Designing an antibody Fv against NusA

The target was the probable transcription termination protein NusA from Halococcus morrhuae. Its site was a mostly helical surface with a few adjoining loop residues, and the binder was an antibody Fv of 225 residues, made of a VH and a VL chain.

Target sequence: MRVTLSDTALRHIALFEDVTGASAVDCLVDDDRVCFLVATGEMSDAIGPDGTTVEQVEERLDKRVSLVENADTAELFVANALAPAVVHNVTISENASTVAYAEVDRADTGVAIGRDGETIETARRLAERQFDIDDIELA

Starting design: VH: EVQLVQSGAEVKKPGSSVKVSCKASGGTFSRYAIGWVRQAPGQGLEWMGGINPILGRADYAQKFQGRVTITADESTTTAYMELSGLTSDDTAVYYCARDYYGSGFDYWGQGTTVTVSS VL: EIVLTQSPDFQSVTPKEKVTITCRASQRIGSYLHWYQQKPDQPPKLLIKYASQSISGVPSRFSGSGSGTDFTLTINGLEAEDAGTYYCHQSYSLPWTFGPGTKVDIK

Modelled complex:
């Protein structure tokens, strides 16, 4: 792990792990929502049957919760962060800045952006923290 | 088995300082925060502050800010709480307690009685 | 600063009856609330964490419920050894605070 976690993020991770049995490797905390970066392969534990486990986390935090599955490569990571949008390909350009170009299914462009841009903004924040990616552009 | 053992009782004069130690054993010192909670005679519990060894930062209740210093020594697995400018209102039992990121104080020291009298 | 209040201040209860203790927070704290038992001349002992989660080694007669601002500790079938003072504690935001305590005596 290369990221710095705040006291609040660490407390939320501890609660998340107690409730779900899944591990979180990062946590973005906002006033009205929290996003957990879930260890690879543990999303089903975090979500639970019919989403009941993640709903318990939401109830206990008294905030909306979103989950992103971690990945070992930047390309897969960006695709995971834009889920449930269908991502056909991700290309990383490393020039003056590092930009991920995500080829999203045309029907899913709105999904990839999310309400008020929450999904794409969350994806950008996580990608910057985990892979030093400066931006994500939808192609 | 996790155990927190505190230094012995102290009698202090007003205006002086007290430093209470809390030795941890039977667990991983660096993974847990140590909090300090005091209890005046016949009164409830009052959180004074704590130290998170991972972050290396102490946090204090505003009431004690400027008078309390909380430190930890990893080599001896010992936490310390020093309270200065003592008055009779500081007469209390002082507890250290172990915390994992706000999940509750699962292990407590035996308490250290500090009596401040003229 | 988050103020916790408890009710009742004192309760004298016949053995094997149910004890209910409430804790109310001055603002919403999710489930960042914990319960402790303190017997005379002893340090507190953690009974329930995160409002409702059990602690290994704590008798099953102790249970907790609630979230947000209203929390309840229940002792279902009081035993003589349960006499003591019970405190709630919030870890939602600094400074952490405790409730004033509820004393439970055996009749």
């Amino acid at each position: 792990m290369r990221v710095t976690l705040s006291d609040t993020a660490l407390r939320h991770i501890a609660l998340f792990e107690d409730v779900t049995g899944a591990s979180a490797v990062d946590c973005l905390v906002d006033d009205d929502r929290v996003c957990f970066l879930v260890a690879t392969g543990e999303m089903s534990d975090a979500i639970g049957p019919d989403g009941t486990t993640v709903e318990q986390v939401e109830e206990r935090l008294d905030k909306r919760v979103s989950l992103v599955e971690n990945a070992d490569t930047a390309e897969l990571f960006v695709a995971n962060a834009l889920a449930p949008a269908v991502v056909h390909n991700v290309t990383i350009s490393e020039n003056a800045s590092t930009v991920a170009y995500a080829e999203v299914d045309r029907a899913d462009t709105g999904v990839a952006i999310g309400r008020d841009g929450e999904t794409i903004e969350t994806a950008r924040r996580l990608a910057e923290r985990q892979f030093d990616i400066d931006d994500i552009e939808l192609a | 088995e996790v155990q927190l053992v505190q230094s012995g009782a102290e009698v202090k004069k007003p205006g002086s300082s007290v430093k209470v130690s809390c030795k941890a054993s039977g667990g991983t010192f660096s993974r847990y925060a140590i909090g300090w909670v005091r209890q005046a005679p016949g009164q409830g519990l009052e959180w004074m502050g704590g130290i998170n060894p991972i972050l290396g930062r102490a946090d204090y209740a505003q009431k004690f800010q400027g008078r309390v210093t909380i430190t930890a020594d990893e080599s001896t697995t010992t936490a310390y709480m020093e309270l200065s400018g003592l008055t009779s209102d500081d007469t209390a039992v002082y507890y250290c307690a172990r915390d994992y990121y706000g999940s509750g104080f699962d292990y407590w020291g035996q308490g250290t009685t500090v009596t401040v009298s003229s | 600063e988050i103020v916790l209040t408890q009710s009742p201040d004192f309760q004298s209860v016949t053995p094997k009856e149910k004890v209910t203790i409430t804790c109310r927070a001055s603002q919403r704290i999710g489930s960042y609330l914990h319960w402790y038992q303190q017997k005379p001349d002893q340090p507190p002992k953690l009974l329930i964490k995160y409002a409702s989660q059990s602690i290994s080694g704590v008798p099953s007669r102790f249970s907790g419920s609630g979230s947000g601002t209203d929390f309840t500790l229940t002792i279902n079938g009081l035993e003589a050894e349960d006499a003591g003072t019970y405190y709630c504690h919030q870890s939602y935001s600094l400074p952490w605070t405790f409730g004033p305590g509820t004393k439970v005596d055996i009749k």

The site took in a helical stretch of the target from D7 to D18, the loop just before it, and a second patch from R60 to K63. Binder residues always carry a VH or VL label here, and unlabelled residues belong to the target. Numbering runs sequentially along each chain and follows no antibody scheme.

All structures and binding effects here were inferred by computation, not observed. Each variant was made from the running best, initially the starting design, and its expected effect on binding was computed relative to that design.

1. The first variant combined VH N52I in CDR-H2 with VL Y92F in CDR-L3. VH N52 had no stable contact with the target, while VL Y92 made a backbone hydrogen bond to R11. The pair was expected to hurt binding and was dropped. The Fv could not be placed reliably on the target, so there were no trustworthy new contacts to explain why.

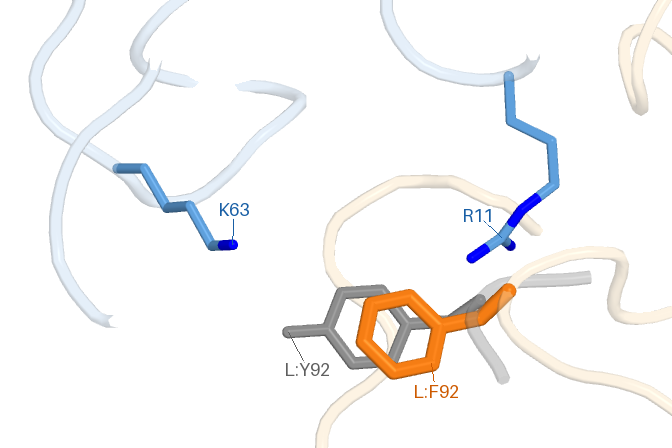
VL Y92F is shown with the old side chain in gray, the new one in orange, and target residues R11 and K63 in blue. Here and below, any dashes link polar atoms that lie close in one sampled model; the description keeps to bonds found in a majority of the models.

2. VH N52I was next paired with VL S31K in CDR-L1. The asparagine had no lasting partner, whereas VL S31 lay against R60, their backbones joined by a hydrogen bond. These edits were also expected to hurt, and the starting design stayed. No dependable pose emerged. A lysine beside R60 might have brought charge repulsion, but its effect was not isolated.

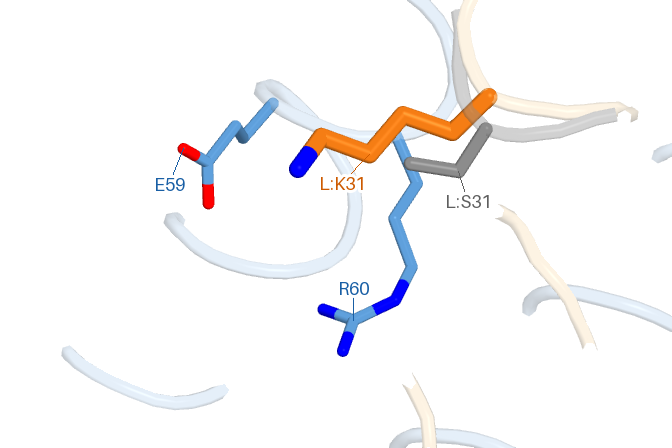
VL S31K is shown with target residues E59 and R60.

3. This variant made three edits: VH G50Y, VL S52D and VL W96Y. VH G50 had no regular contact, VL S52 grazed R60, and VL W96 only just reached R11. Together they were expected to help greatly, and all three entered the running best. VL D52 formed a salt bridge with R60, VL Y96 packed against R11, and VH Y50 lightly touched D7 and R11. Elsewhere, VH I54 settled against L10, VH L55 against D7 and VL Y32 against R11, while VH Y101 left A14. Charge pairing at R60 and a closer fit around R11 were plausible reasons, though no single edit could take the credit.

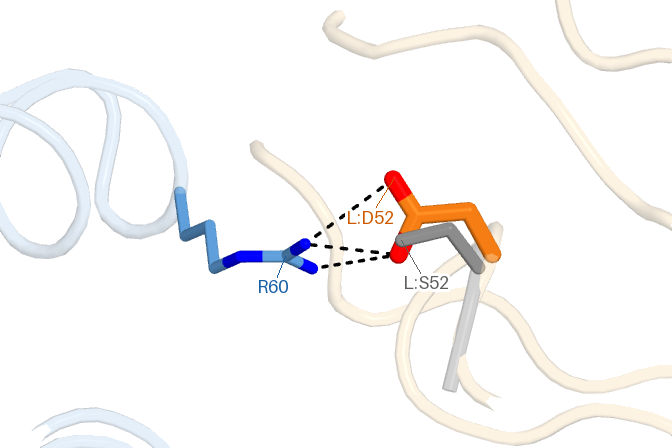
VL S52D is shown with target residue R60.

4. VH G102V in CDR-H3 came with VL R28I and VL S31E in CDR-L1. VH G102 had brushed R11, VL R28 had packed against D62 in a salt bridge, and VL S31 had held the backbone of R60. The set was expected to hurt badly and was discarded. The resulting pose was too uncertain to interpret. Isoleucine could not have kept the salt bridge, and valine may have crowded a loop that needed glycine, but both explanations remained guesses.

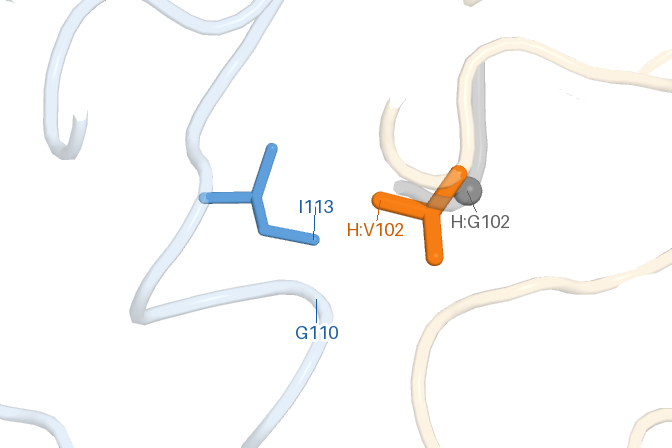
VH G102V is shown with target residues G110 and I113, with the old binder laid onto the new pose.

5. VH N52I returned alongside VL S93D and VL L94T. In the running best, VH N52 hydrogen-bonded to D7, VL S93 skimmed R11, and VL L94 made glancing contact with D7 and R11. This combination was expected to help, and it became the running best. VL D93 made a salt bridge with R11, while VH I52 only grazed D7 and L10, and VL T94 grazed R11. VH Y50 gained a hydrogen bond to D7 and VH R57 one to the backbone of L5, although VH I54 and VH L55 lost their packing. The new polar contacts probably outweighed those losses. VH N52I had also appeared in two poorer variants, a reminder that an edit is hard to judge apart from its companions.

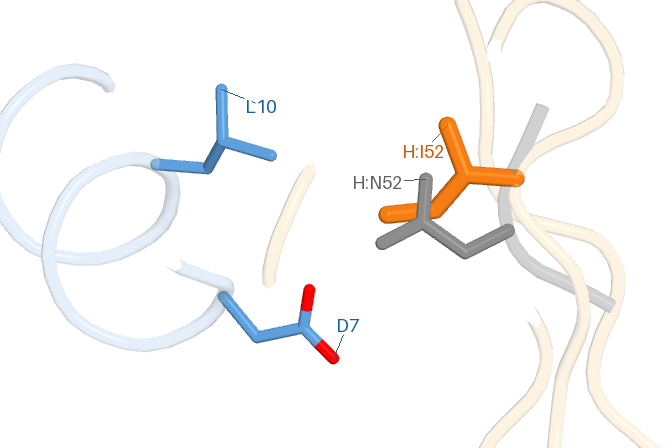
VH N52I is shown with target residues D7 and L10.

6. The edits here were VH A33N, VH D59Y and VL H89Q. Of the old residues, only VH D59 was consistently near the target, with its negative charge close to that of D7. Binding was expected to stay about the same, so none was kept. VH Y59 packed against D7, and nearby VH residues gained packing with M1, D7 and L10, while VH N33 and VL Q89 found no steady partner. However, VH Y50 lost its bond to D7, and VH R57 its bonds to D7 and L5. Those losses may have cancelled the relief from repulsion.

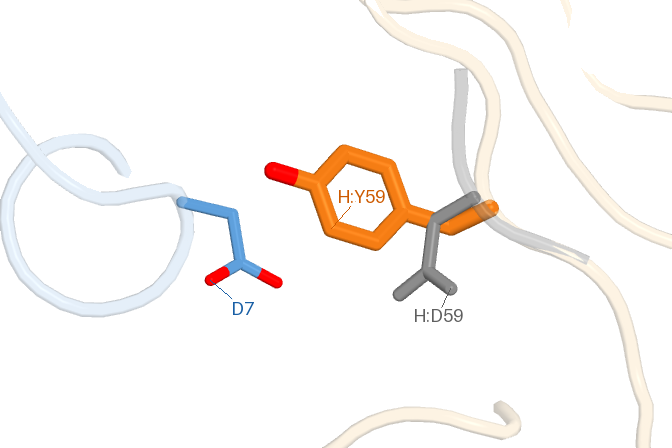
VH D59Y is shown with target residue D7.

7. VL Q53N shortened a side chain that hydrogen-bonded to D18, and VL S91Y enlarged a residue that made a backbone hydrogen bond to R11. The two were expected to hurt severely, leaving the running best unchanged. Modelling gave no reliable arrangement of the complex. Lost reach toward D18 and excess bulk near R11 were both possible causes.

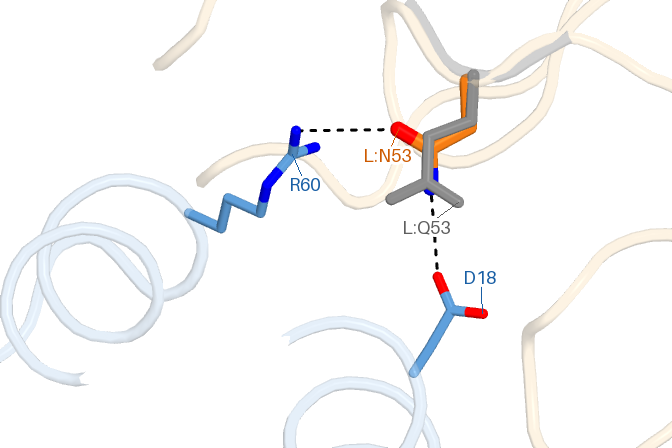
VL Q53N is shown with target residues D18 and R60.

8. This variant joined VH Y100L, VL S31K and VL Y96E. VH Y100 had rested on A14, VL S31 had packed and bonded with R60, and VL Y96 had lain against R11. The edits were expected to hurt a great deal and were not carried forward. VH L100 scarcely reached A14, and VL K31 kept the serine's contacts but put a positive charge beside R60. VL E96 formed a salt bridge with R11, yet VL D93 lost its own, and D18 lost its contacts with VL K49 and VL Y50. The variant seemed to have given up aromatic packing and added repulsion while merely changing R11's acidic partner.

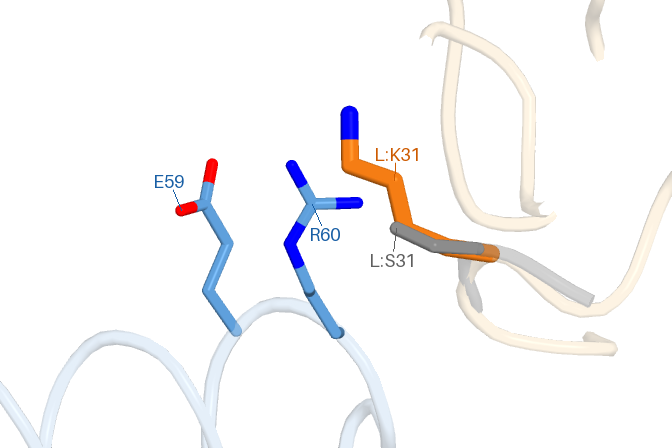
VL S31K is shown with target residues E59 and R60.

9. VH A33N was tried again, now with VH D59R and the reversal VL T94L. VH A33 had no stable contact, VH D59 still sat near the like-charged D7, and VL T94 touched R11 only faintly. The trio was expected to help slightly and became the running best. VH R59 packed against D7 and formed a salt bridge with it, and VL L94 packed there too, while VH N33 stayed uninvolved. Turning repulsion into attraction at D7 was a likely contributor to the small gain.

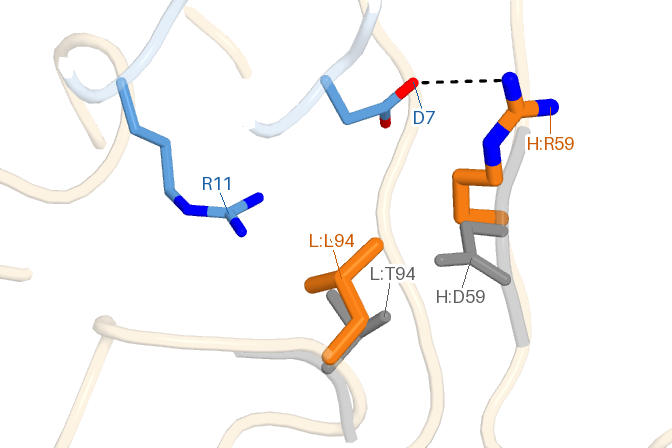
VH D59R and VL T94L are shown with target residues D7 and R11.

10. A single edit, VH L55F, replaced a CDR-H2 leucine in marginal contact with L10. It was expected to make little difference, and the leucine stayed. The phenylalanine packed against L10 and VH Y100 gained a hydrogen bond to E17, but VL R28 no longer packed against D62. Extra hydrophobic contact at L10 apparently offered little net benefit.

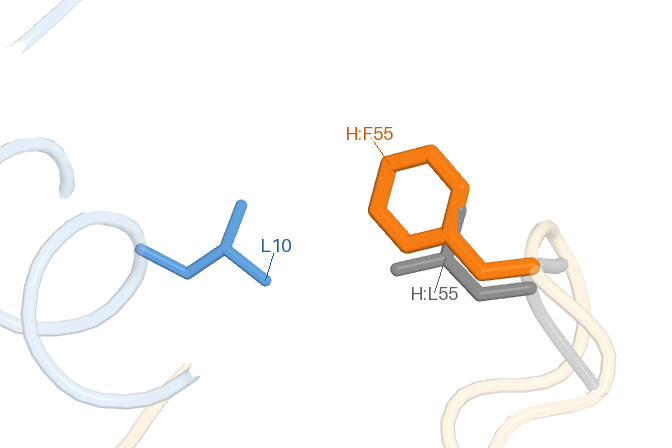
VH L55F is shown with target residue L10.

11. VL S91Y was then made alone, at the serine with a backbone hydrogen bond to R11. It was expected to hurt badly and was rejected. The tyrosine kept that bond and packed against R11, and new hydrogen bonds linked VL Y32 to the backbone of H12 and VL Y96 to R11. However, VL D93 lost its salt bridge and VL L94 its packing against D7. The ring may have disturbed the fit of CDR-L3, although the contacts alone did not explain so large a penalty. This edit could also have accounted for the result of variant 7.

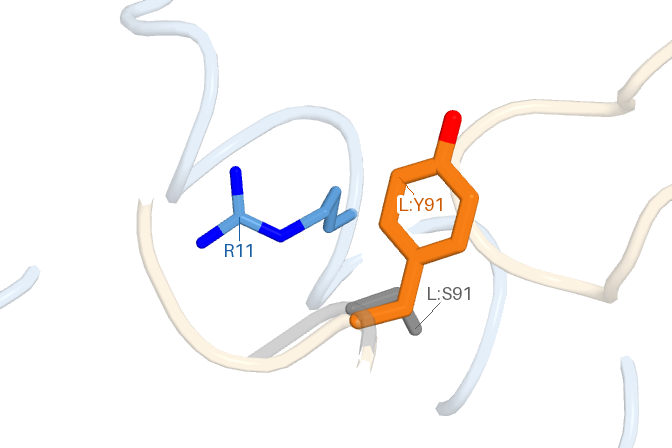
VL S91Y is shown with target residue R11.

12. Next came VL Q53K, VL H89Q and VL D93E. VL Q53 had hydrogen-bonded to D18, VL H89 had no persistent contact, and VL D93 had paired with R11. They were expected neither to help nor to hurt, and the running best stood. VL K53 packed against D18 in a salt bridge but also approached the positive R60. VL E93 only brushed R11, and VL Q89 found no partner. The new attraction may have been offset by the repulsion and the lost pairing at R11.

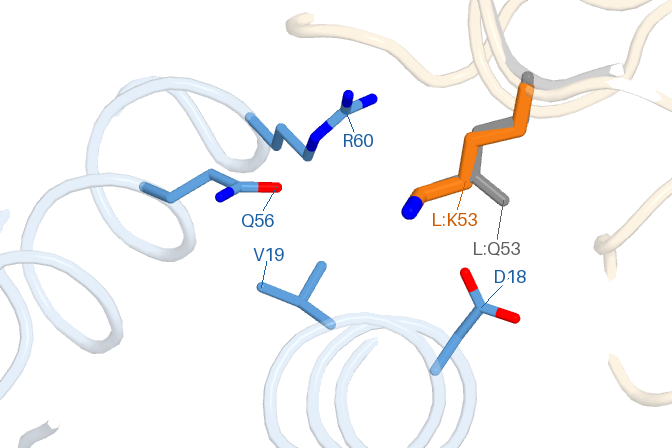
VL Q53K is shown with target residues D18, V19, Q56 and R60.

13. VL Q53K and VL H89Q were repeated with VL L94T. The glutamine had bonded to D18, the histidine had no steady contact, and the leucine had packed against D7. Again no real change was expected, and the edits were left behind. VL K53 paired with D18 close to R60, VL T94 just reached R11, and VL R28 lost its packing against D62. Both variants suggested that a lysine gained little between oppositely charged target residues.

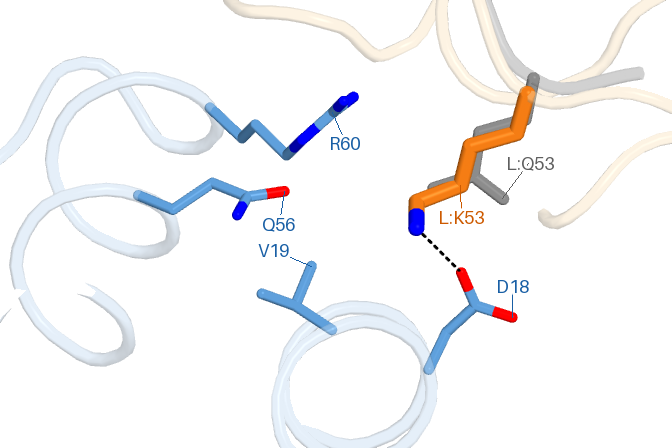
VL Q53K is shown among target residues D18, V19, Q56 and R60.

14. VH Y50R was combined with two reversals, VH N33A and VH R59D. VH Y50 had hydrogen-bonded to D7, VH R59 had packed and paired with it, and VH N33 had no stable contact. The variant was expected to hurt greatly and was set aside. VH R50 formed a salt bridge with D7, but VH D59 brought back the like charge. VH R57 traded its bonds to D7 and L5 for simple packing against D7, and VL R28 lost its packing against D62. Because the reversals undid part of only a slight gain, suspicion fell on VH Y50R or its combination with them.

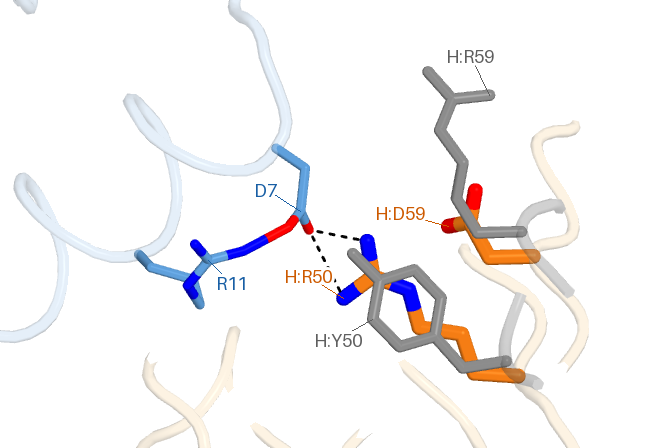
VH Y50R and VH R59D are shown with target residues D7 and R11.

The best design overall was variant 9, which was predicted to bind far better than the start and had a confidently modelled interface. It carried VH A33N, VH G50Y, VH N52I and VH D59R, along with VL S52D, VL S93D and VL W96Y.

Final design: VH: EVQLVQSGAEVKKPGSSVKVSCKASGGTFSRYNIGWVRQAPGQGLEWMGYIIPILGRARYAQKFQGRVTITADESTTTAYMELSGLTSDDTAVYYCARDYYGSGFDYWGQGTTVTVSS VL: EIVLTQSPDFQSVTPKEKVTITCRASQRIGSYLHWYQQKPDQPPKLLIKYADQSISGVPSRFSGSGSGTDFTLTINGLEAEDAGTYYCHQSYDLPYTFGPGTKVDIK

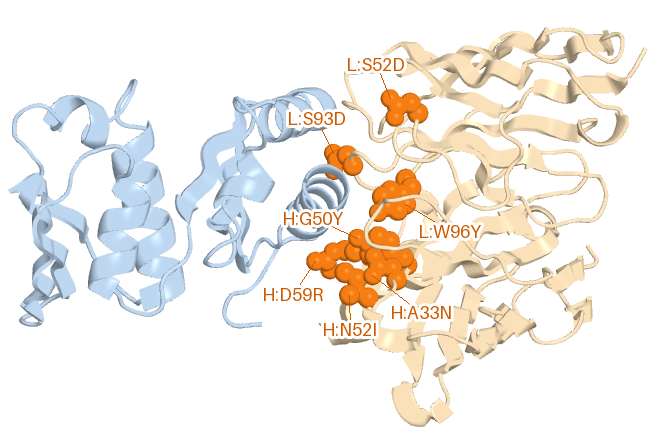
The whole final complex is shown with the target in pale blue, the binder in pale orange, and side chains that differ from the start as orange spheres.

The predictions favored a binder that matched this site's mixed charges one by one. Basic side chains met the target's acids, with VH R57 and VH R59 at D7, VL K49 at D18 and VL R28 at D62. Aspartates met its arginines, with VL D52 at R60 and VL D93 at R11, although the latter bridge was lost in one variant at no net cost.

Tyrosines supplied much of the remaining fit. VL Y32 and VL Y96 lay against R11, with VL Y32 also covering H12, L15 and L61. VL Y50 met L15 and D18, VH Y100 and VH Y101 covered A14 and L10, and VH Y50 hydrogen-bonded to D7. Serines suited the backbone hydrogen bonds at VL positions 31 and 91.

The clearest thing to avoid was a bulky tyrosine at VL position 91. Less certainly, since they came with other edits, the predictions disfavored either charge at VL position 31, an acid at VH position 59, and replacing the tyrosines at VH position 50, VH position 100 or VL position 96. A new salt bridge was not enough to improve predicted binding when it displaced one already there.